# Nanobody substitutions against a Staphylococcus aureus DUF1542 protein

The nanobody covered a largely helical surface on a DUF1542 domain-containing protein from Staphylococcus aureus, where exposed hydrophobic side chains lay among polar and charged ones. All structures and binding effects described here were computed, and none was measured in an experiment.

Target sequence, possibly a single domain of the protein: NQTDDQVDTTTNQAGNAIDNVEAEVVIKPKAIADIEKAVKEKQQQLDNSLDSTDNEKEVASQALAKEKEKALAAIDQAQTNSQVNQAATNGVSAIKIIQPETKVKPAAREKINQKANELRAKINQDKEATAEERQVALDKINEFVNQAMTDITNNRTNQQVDDTTSQALDSIALVTPDHIVRAA

Starting nanobody (VHH): DVQLQESGGGSVQAGGSLTLSCTASGLILSIFAMGWYRQAPGKERELIATIFSSGSTAYKDSVQGRFIITRDNTGDNTKSTVTLQMNRLKPEDTAVYYCNTYGRGLSGNTWGQGTRVTVSS

The two are predicted to dock like this:
């Protein structure tokens, strides 16, 4: 433990060097923290997306990891405050534009809708059924489609979406209007 | 998430009847659709009957009028029993019968071992 004079003299001579070192240390750690915050927030956005499957999110997460590495390397190599700030700004911007693909779930929903519309048309042309019997069948199709759309929203993987789609198409295909057996 | 147990299979002569049972547990099952599938030798698994949470049912043409799907949610809400009453059985009904549910995160990964039904001439 130094005396007050030794501390004052050491602090004064080290003060200029410490100020320069602390400025670089504060600016680069702050820039790194900004990158890590952006990465964490983007990863949470990806994890919470219901429009993408885990397979689609993984591709986006890999892109996120690469942008993080690129941004951290640029911050490490920067030699001026302006270069550090630019590296952080560029890195945050590149991270913020990352989005996962959203193709599997919309394609599944479209396939289900197309099949449902085909069957609705067939039901509407059923001359053996009354209007009320046709409407009961149409209501069942709507119920099955609504359940399927909910299931696809909650599916996590491509395989789960494919399985849900196949099961929905099979269930919808079972729906026909009653033709009441009046002699039985 | 969901545990499925099929039972009630066996051998029966044509014209006979069997009742299959499926117990599903692990979530509140009164809010999910449930269905029976079957897989005959050398054929793909096919959906033959479904019952939705509303009680609405649908049947494949080949079993319409002979098979009846019902749901019994007695006990707590974490278990549900779905039955398939199979009447006037035919040799072409010979298959392994499976139940499944159309709930959140369940497709493709919730199949049980199934229960074998053999219908002899």
């Amino acid at each position: 433990n130094q005396t007050d004079d030794q501390v004052d003299t050491t602090t004064n001579q080290a003060g200029n060097a410490i100020d320069n070192v602390e400025a670089e240390v504060v600016i680069k750690p702050k820039a790194i923290a900004d990158i890590e915050k952006a990465v964490k927030e983007k990863q949470q956005q990806l994890d919470n997306s219901l429009d993408s499957t885990d397979n689609e999110k993984e591709v986006a997460s890999q892109a996120l990891a690469k942008e993080k590495e690129k941004a951290l390397a640029a911050i490490d190599q920067a030699q001026t405050n302006s270069q550090v700030n630019q590296a952080a700004t560029n890195g945050v911007s590149a991270i913020k534009i990352i989005q996962p693909e959203t193709k599997v779930k919309p394609a599944a929903r479209e396939k289900i809708n197309q099949k449902a519309n085909e069957l609705r048309a067939k039901i509407n042309q059923d001359k053996e059924a009354t209007a009320e019997e046709r409407q009961v069948a149409l209501d069942k199709i709507n119920e099955f489609v609504n359940q399927a759309m909910t299931d696809i929203t909650n599916n996590r993987t491509n395989q789960q979406v494919d399985d849900t789609t196949s099961q929905a198409l099979d269930s919808i295909a079972l729906v026909t209007p009653d033709h009441i057996v009046r002699a039985a | 998430d969901v545990q499925l147990q099929e039972s009630g299979g066996g051998s029966v002569q044509a014209g006979g009847s069997l009742t299959l049972s499926c117990t599903a547990s692990g979530l509140i099952l009164s809010i999910f659709a449930m269905g029976w599938y079957r897989q005959a030798p050398g054929k793909e698994r096919e959906l033959i009957a479904t019952i939705f949470s509303s009680g609405s049912t649908a049947y494949k043409d080949s079993v319409q009028g002979r098979f009846i799907i019902t749901r019994d949610n007695t006990g707590d809400n974490t278990k549900s029993t779905v039955t398939l009453q199979m009447n006037r059985l035919k040799p072409e009904d010979t298959a392994v019968y499976y139940c499944n549910t159309y709930g959140r995160g369940l497709s493709g990964n919730t199949w049980g071992q199934g229960t074998r039904v053999t219908v002899s001439s």

Residues were numbered sequentially along each chain, without an antibody numbering scheme. In the starting model, the binder's CDR2 lay against target K140, E143, F144 and Q147, and its CDR3 reached N154 and Q167. Framework residue L47 rested on target D170, S171 and L174, and framework K60 also met L174. Each trial made substitutions in the binder and was compared with the parent, meaning the best design up to that point.

## Trial 1: Y59N+Y102W

Y59 in CDR2 only grazed target L174, while Y102 in CDR3 rested against target Q167. With Y59N+Y102W, binding was predicted to improve greatly.

N59 remained marginal, W102 kept the Q167 contact, and the backbone of binder G108 gained a hydrogen bond to Q167. The broader indole ring may have seated CDR3 better, although the effects of the two substitutions could not be separated. This variant became the parent.

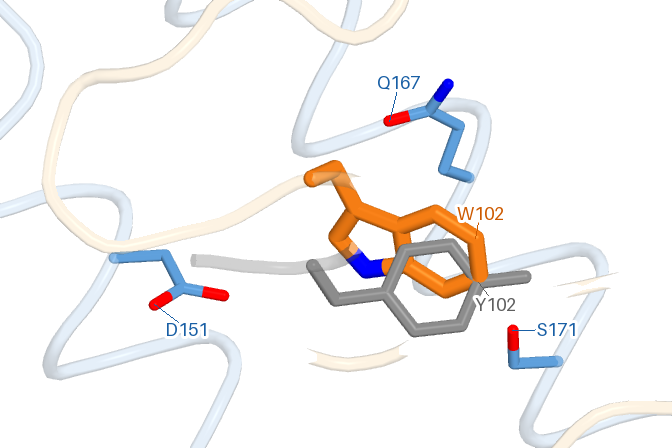
Y102W near target D151, Q167 and S171, with the old side chain in gray, the new one in orange and target residues in blue. These views use one predicted model apiece and draw its polar contacts as dashes; the description keeps to bonds found in a majority of the models.

## Trial 2: F52D+R104S

F52 in CDR2 lay against target F144, Q147 and S171, and the backbone of R104 in CDR3 hydrogen-bonded to target D151. The predicted affinity of F52D+R104S came out far behind the parent's.

The variant could not be placed reliably on the target. Putting a carboxylate where an aromatic ring had covered F144 was a plausible cause, but the loss of arginine could also have mattered. The pair was dropped.

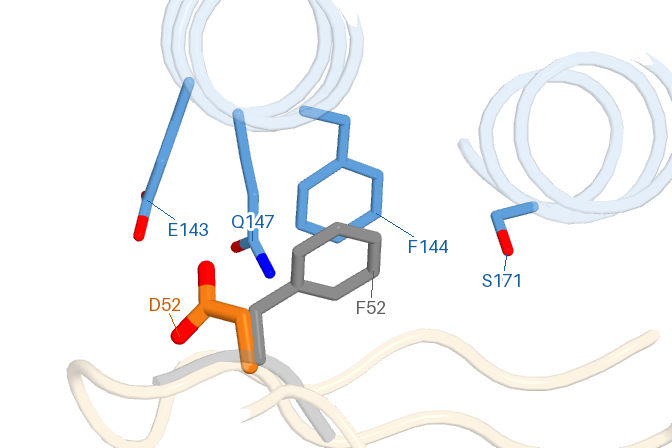
F52D laid onto the parent's pose, with target E143, F144, Q147 and S171.

## Trial 3: S53G+S56G

In CDR2, S53 brushed target Q147 and S56 hydrogen-bonded to target E143. The S53G+S56G variant was predicted to bind less tightly than the parent.

G53 stayed at the margin and G56 made no lasting contact, though binder N109 now touched target D163. Removing the hydroxyl that paired with E143 may have cost binding, as may the flexibility that glycines add to a loop. The parent was kept.

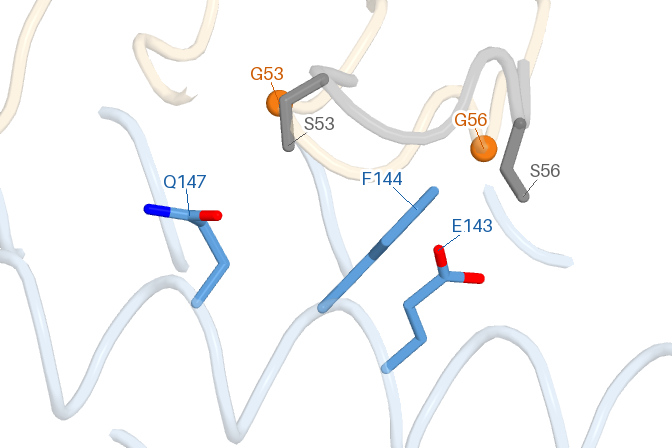
S53G+S56G beside target E143, F144 and Q147.

## Trial 4: A33L

A33 in CDR1 made only slight contact with target Q147. With leucine there, the model indicated that binding would be severely compromised.

L33 reached target F144, and the binder settled differently. Binder F52 gained K140 but left Q147 and S171, W102 gained F144 and Q147, and S54 lost its hydrogen bond to E143. Leucine suited F144 chemically, but in this parent its bulk apparently forced a less favorable arrangement. The variant was set aside.

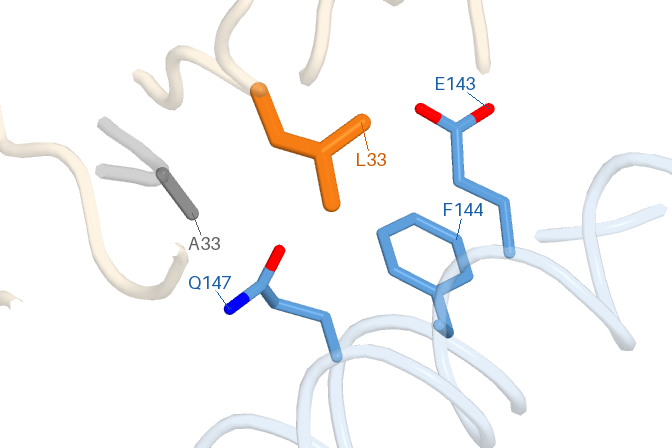
A33L with target E143, F144 and Q147.

## Trial 5: S54T+G103S

S54 in CDR2 hydrogen-bonded to target E143, and G103 in CDR3 skirted target D151. In modelled affinity, S54T+G103S fell behind the parent.

T54 kept a hydroxyl but lost the bond, and S103 remained peripheral. Binder W102 gained A148 and A168, while F52 left S171, A58 left F144, and the G105 backbone lost a hydrogen bond to Q160. Either threonine's branching or the loss of a flexible glycine could have disturbed the loops. Neither substitution was retained.

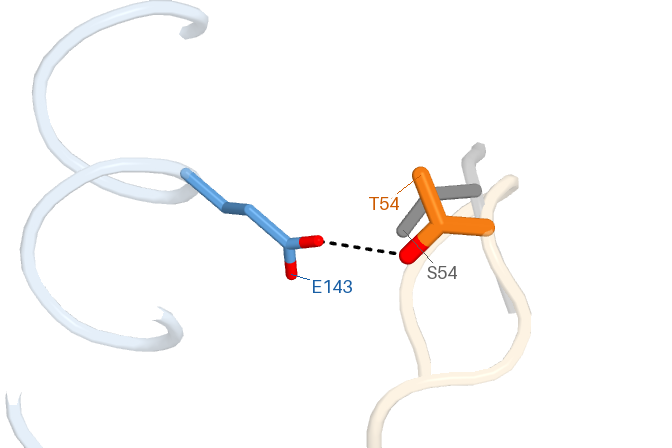
S54T next to target E143.

## Trial 6: W102T

W102 in CDR3 lay against target Q167. The W102T variant was expected to bind much less tightly than the parent.

No dependable binding arrangement emerged. Tyrosine and tryptophan had both supported an interface, which suggested that the position needed a broad ring and that threonine covered too little surface. W102 stayed.

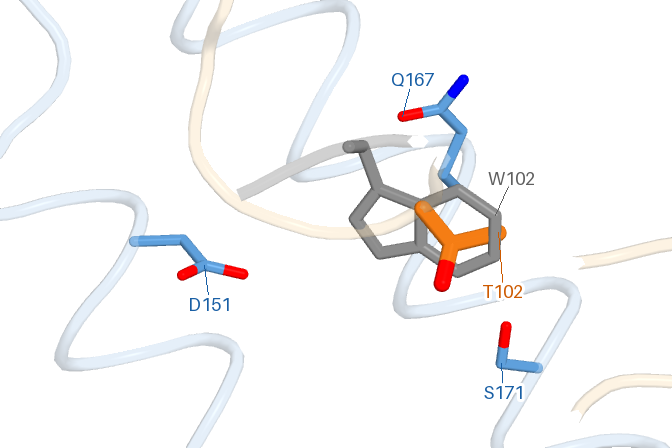
W102T superimposed on the parent's pose, with target D151, Q167 and S171.

## Trial 7: A58N

A58 in CDR2 touched target F144 and L174. Replacing it with asparagine was predicted to improve binding.

N58 hydrogen-bonded to K140 and to the backbone of T176, and lay against L174 and V175. The binder moved, bringing its CDR1 residue F32 onto E143, F144 and Q147. F52 left Q147 and S171, and S54 lost its bond to E143. Those same losses had occurred in trial 4, so here the new contacts presumably outweighed them. An amide, able to donate and accept hydrogen bonds, seemed to suit this polar rim of the hydrophobic patch. A58N was carried into the parent.

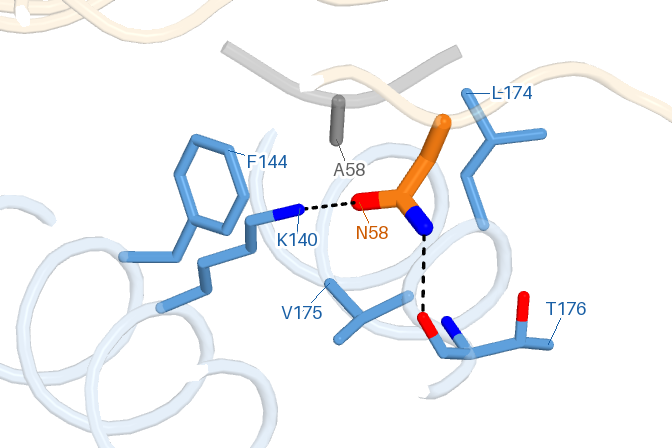
A58N among target K140, F144, L174, V175 and T176.

## Trial 8: A33L+L106P

A33 in CDR1 now grazed target F144, and L106 in CDR3 brushed target Q147 and D151. The computed affinity of A33L+L106P came out ahead of the parent's.

L33 sat against F144, while P106 had no persistent contact. Binder framework residue Y37 gained packing and a hydrogen bond with D170, and N100 gained a hydrogen bond to Q167. Binder T50 left L174, and N58 lost its bond to T176.

The contrast with trial 4 showed that the result of A33L depended on its context. The repositioning that followed A58N may have made room for leucine, or proline may have stiffened CDR3 in a useful shape. Both substitutions passed into the parent, with the credit unresolved.

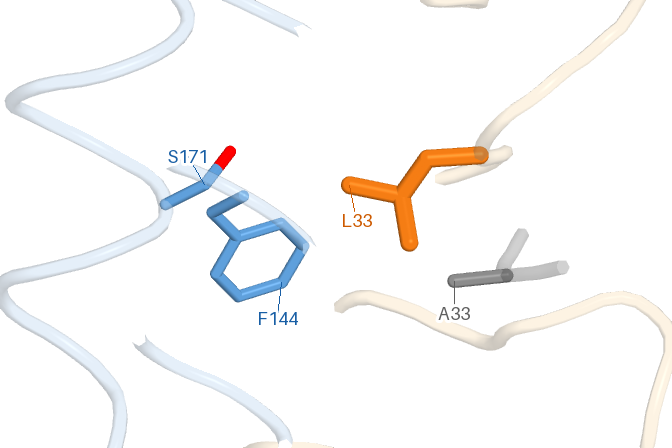
A33L with target F144 and S171.

## Trial 9: F52M

F52 in CDR2 now lay against target K140, E143 and F144. The F52M variant was predicted to bind about as tightly as the parent.

M52 retained E143 and F144 but not K140, and binder N58 regained contact with V175. A sizeable nonpolar side chain appeared sufficient here, even without a ring. With no clear gain, F52 was kept.

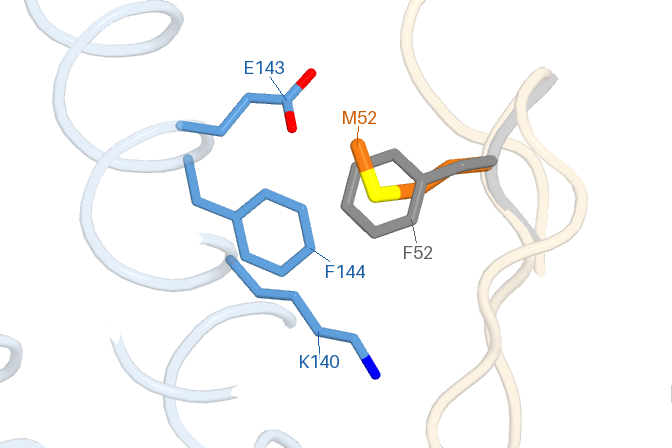
F52M against target K140, E143 and F144.

## Trial 10: N59Y+N109R

N59 in CDR2 lightly touched target L174. N109 in CDR3 lay against target Q167 and hydrogen-bonded to it and to the D163 backbone. With N59Y+N109R, binding was expected to be badly compromised.

The model found no convincing placement. Arginine may have been too long to reproduce asparagine's close hydrogen bonds, despite the acidic residues nearby. N59Y also undid part of trial 1, so either change could have contributed. The parent stood.

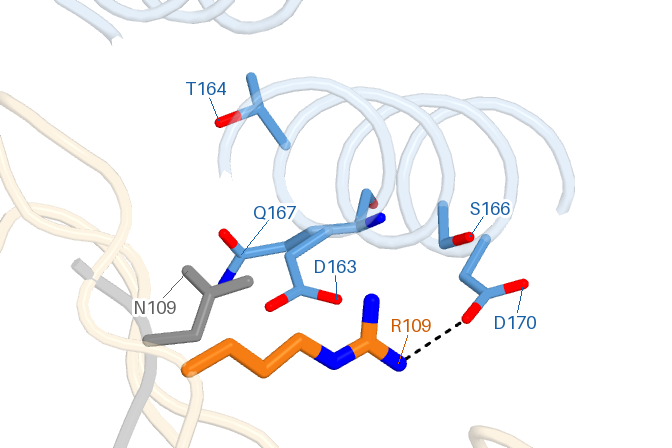
N109R near target D163, T164, S166, Q167 and D170.

## Trial 11: R104Q

R104 in CDR3 rested against target Q147. For R104Q, the predicted affinity fell far behind the parent's.

Q104 formed a hydrogen bond to Q147, but the binder's G105 backbone lost its bond to D151. N109 lost both its bond to the D163 backbone and its packing against Q167. Arginine's length or its charge near this acidic surface may have held CDR3 in place, a role the new local bond apparently could not replace. R104 was retained.

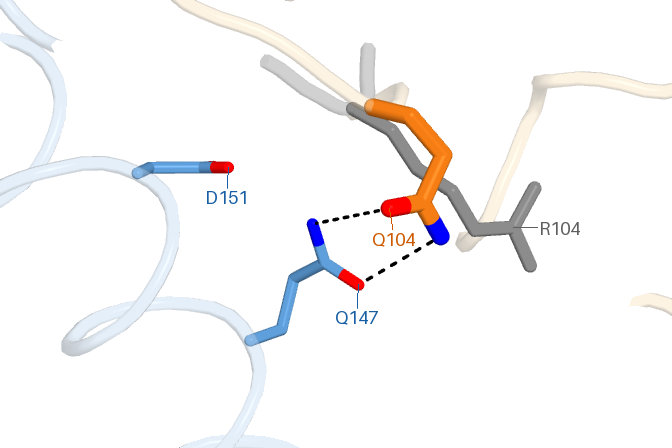
R104Q beside target Q147 and D151.

## Trial 12: L33Q+N58D

L33 in CDR1 contacted target F144, and N58 in CDR2 hydrogen-bonded to target K140 and touched L174. The L33Q+N58D variant was modelled as binding far less tightly than the parent.

Its position on the target was uncertain. Aspartate could in principle pair with K140, but it also brought a charge beside L174, while glutamine put a polar group beside F144. Either may have been costly to shield from water. The pair was discarded.

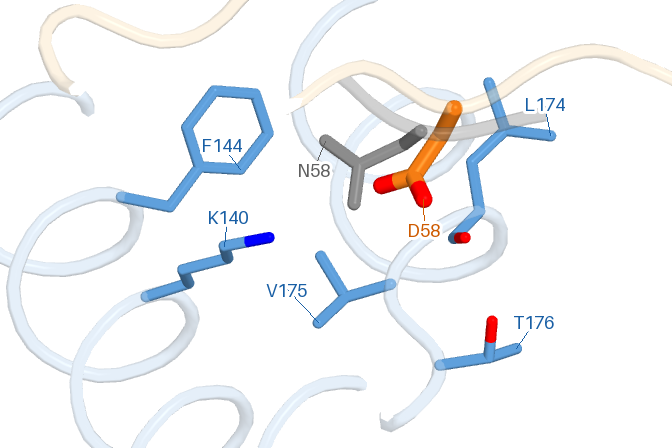
N58D with target K140, F144, L174, V175 and T176.

## Trial 13: N100I+R104S

In CDR3, N100 hydrogen-bonded to target Q167 and R104 lay against target Q147. Making N100I+R104S was predicted to weaken binding sharply.

No trustworthy complex was obtained. Isoleucine's side chain could not hydrogen-bond to Q167, and serine lacked arginine's reach and charge. Given trial 11, losing R104 might have been enough, leaving the effect of N100I unknown. The parent was unchanged.

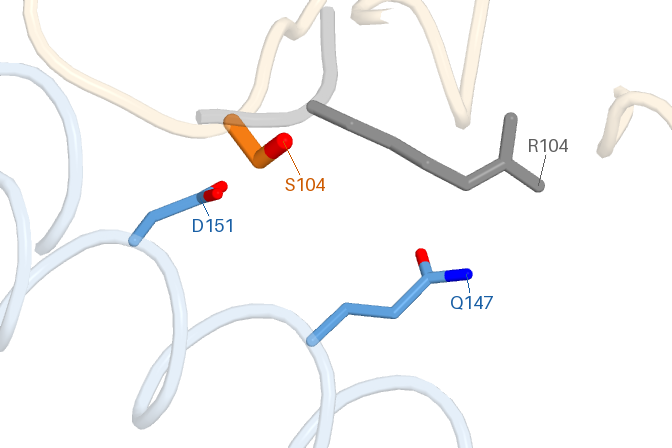
R104S near target Q147 and D151.

## Trial 14: I28V+N109R

I28 in CDR1 had no consistent target contact, whereas N109 in CDR3 hydrogen-bonded to target Q167 and the D163 backbone. The expected affinity of I28V+N109R trailed the parent's by a wide margin.

The binding arrangement was unresolved. I28V was a conservative change with little at stake at the interface, so this result and trial 10 pointed toward N109R, although it was never tried alone. Neither substitution was carried forward.

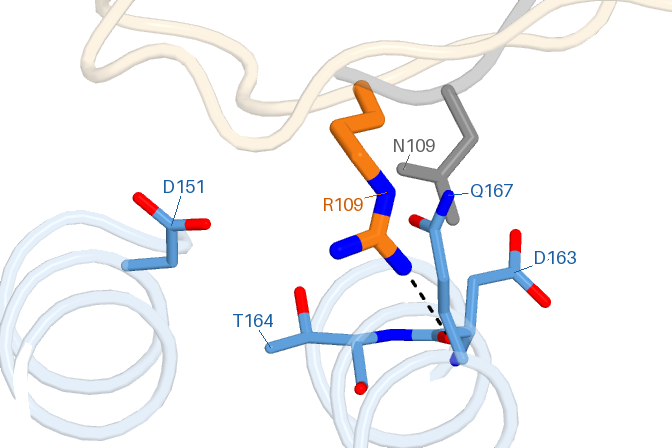
N109R with target D151, D163, T164 and Q167.

## Trial 15: N100D+R104S

The parent's CDR3 held target Q167 through a hydrogen bond from N100 and touched target Q147 through R104. The N100D+R104S variant was predicted to bind much more weakly than the parent.

It could not be positioned with confidence. Adding a negative charge and removing a positive one may have made CDR3 a poor match for a surface bearing D151, D163 and D170. As in trial 13, the effect at position 100 could not be separated from the loss of R104. The parent was kept.

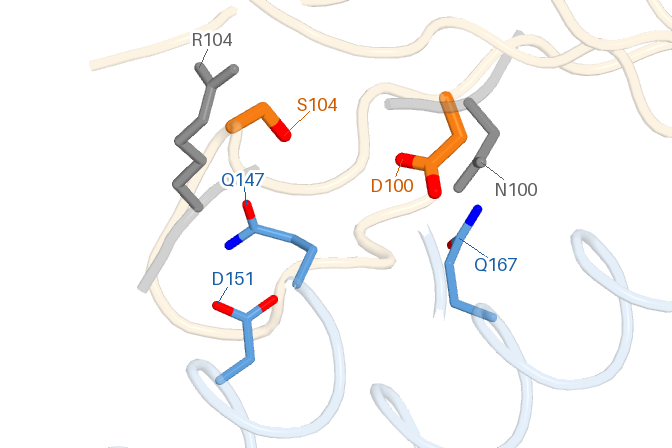
N100D+R104S laid onto the parent's pose, with target Q147, D151 and Q167.

## The resulting design

The best design overall came from trial 8 and carried A33L+A58N+Y59N+Y102W+L106P. It was predicted to bind far better than the starting nanobody, with a confidently modelled interface.

Final sequence: DVQLQESGGGSVQAGGSLTLSCTASGLILSIFLMGWYRQAPGKERELIATIFSSGSTNNKDSVQGRFIITRDNTGDNTKSTVTLQMNRLKPEDTAVYYCNTWGRGPSGNTWGQGTRVTVSS

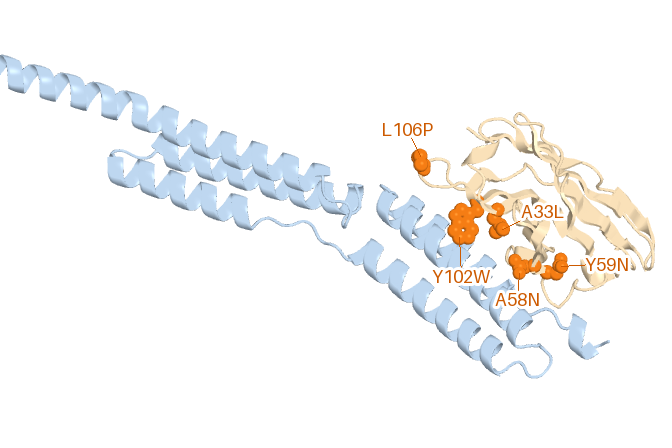
The whole final complex, with the target in pale blue, the binder in pale orange and side chains that differ from the start as orange spheres.

## What the predictions favored at this surface

The predictions favored nonpolar cover for target F144, supplied by binder F32, L33, F52 and W102. Methionine served about as well as phenylalanine at 52, and leucine at 33 was favored only alongside N58 and P106. Position 102 called for a large aromatic side chain, with tryptophan finally spanning target F144, Q147, A148, Q167 and A168 and hydrogen-bonding to D151.

Around that center, the favored design used small neutral amides: binder N58 bonded to target K140, N100 to Q167, and N109 to Q167 and the D163 backbone. Arginine was preferred at 104, where it may have supported the neighboring CDR3 contacts. The binder's framework also contributed, with Y37 at target D170, L47 across D170, S171 and L174, and K60 at L174.

The clearest things to avoid were shrinking W102 to threonine and replacing R104, since every variant lacking that arginine was predicted to bind far worse. Arginine at 109, aspartate at 52, 58 or 100, isoleucine at 100, glutamine at 33, and the changes to the CDR2 serines were also disfavored, though only as parts of paired substitutions.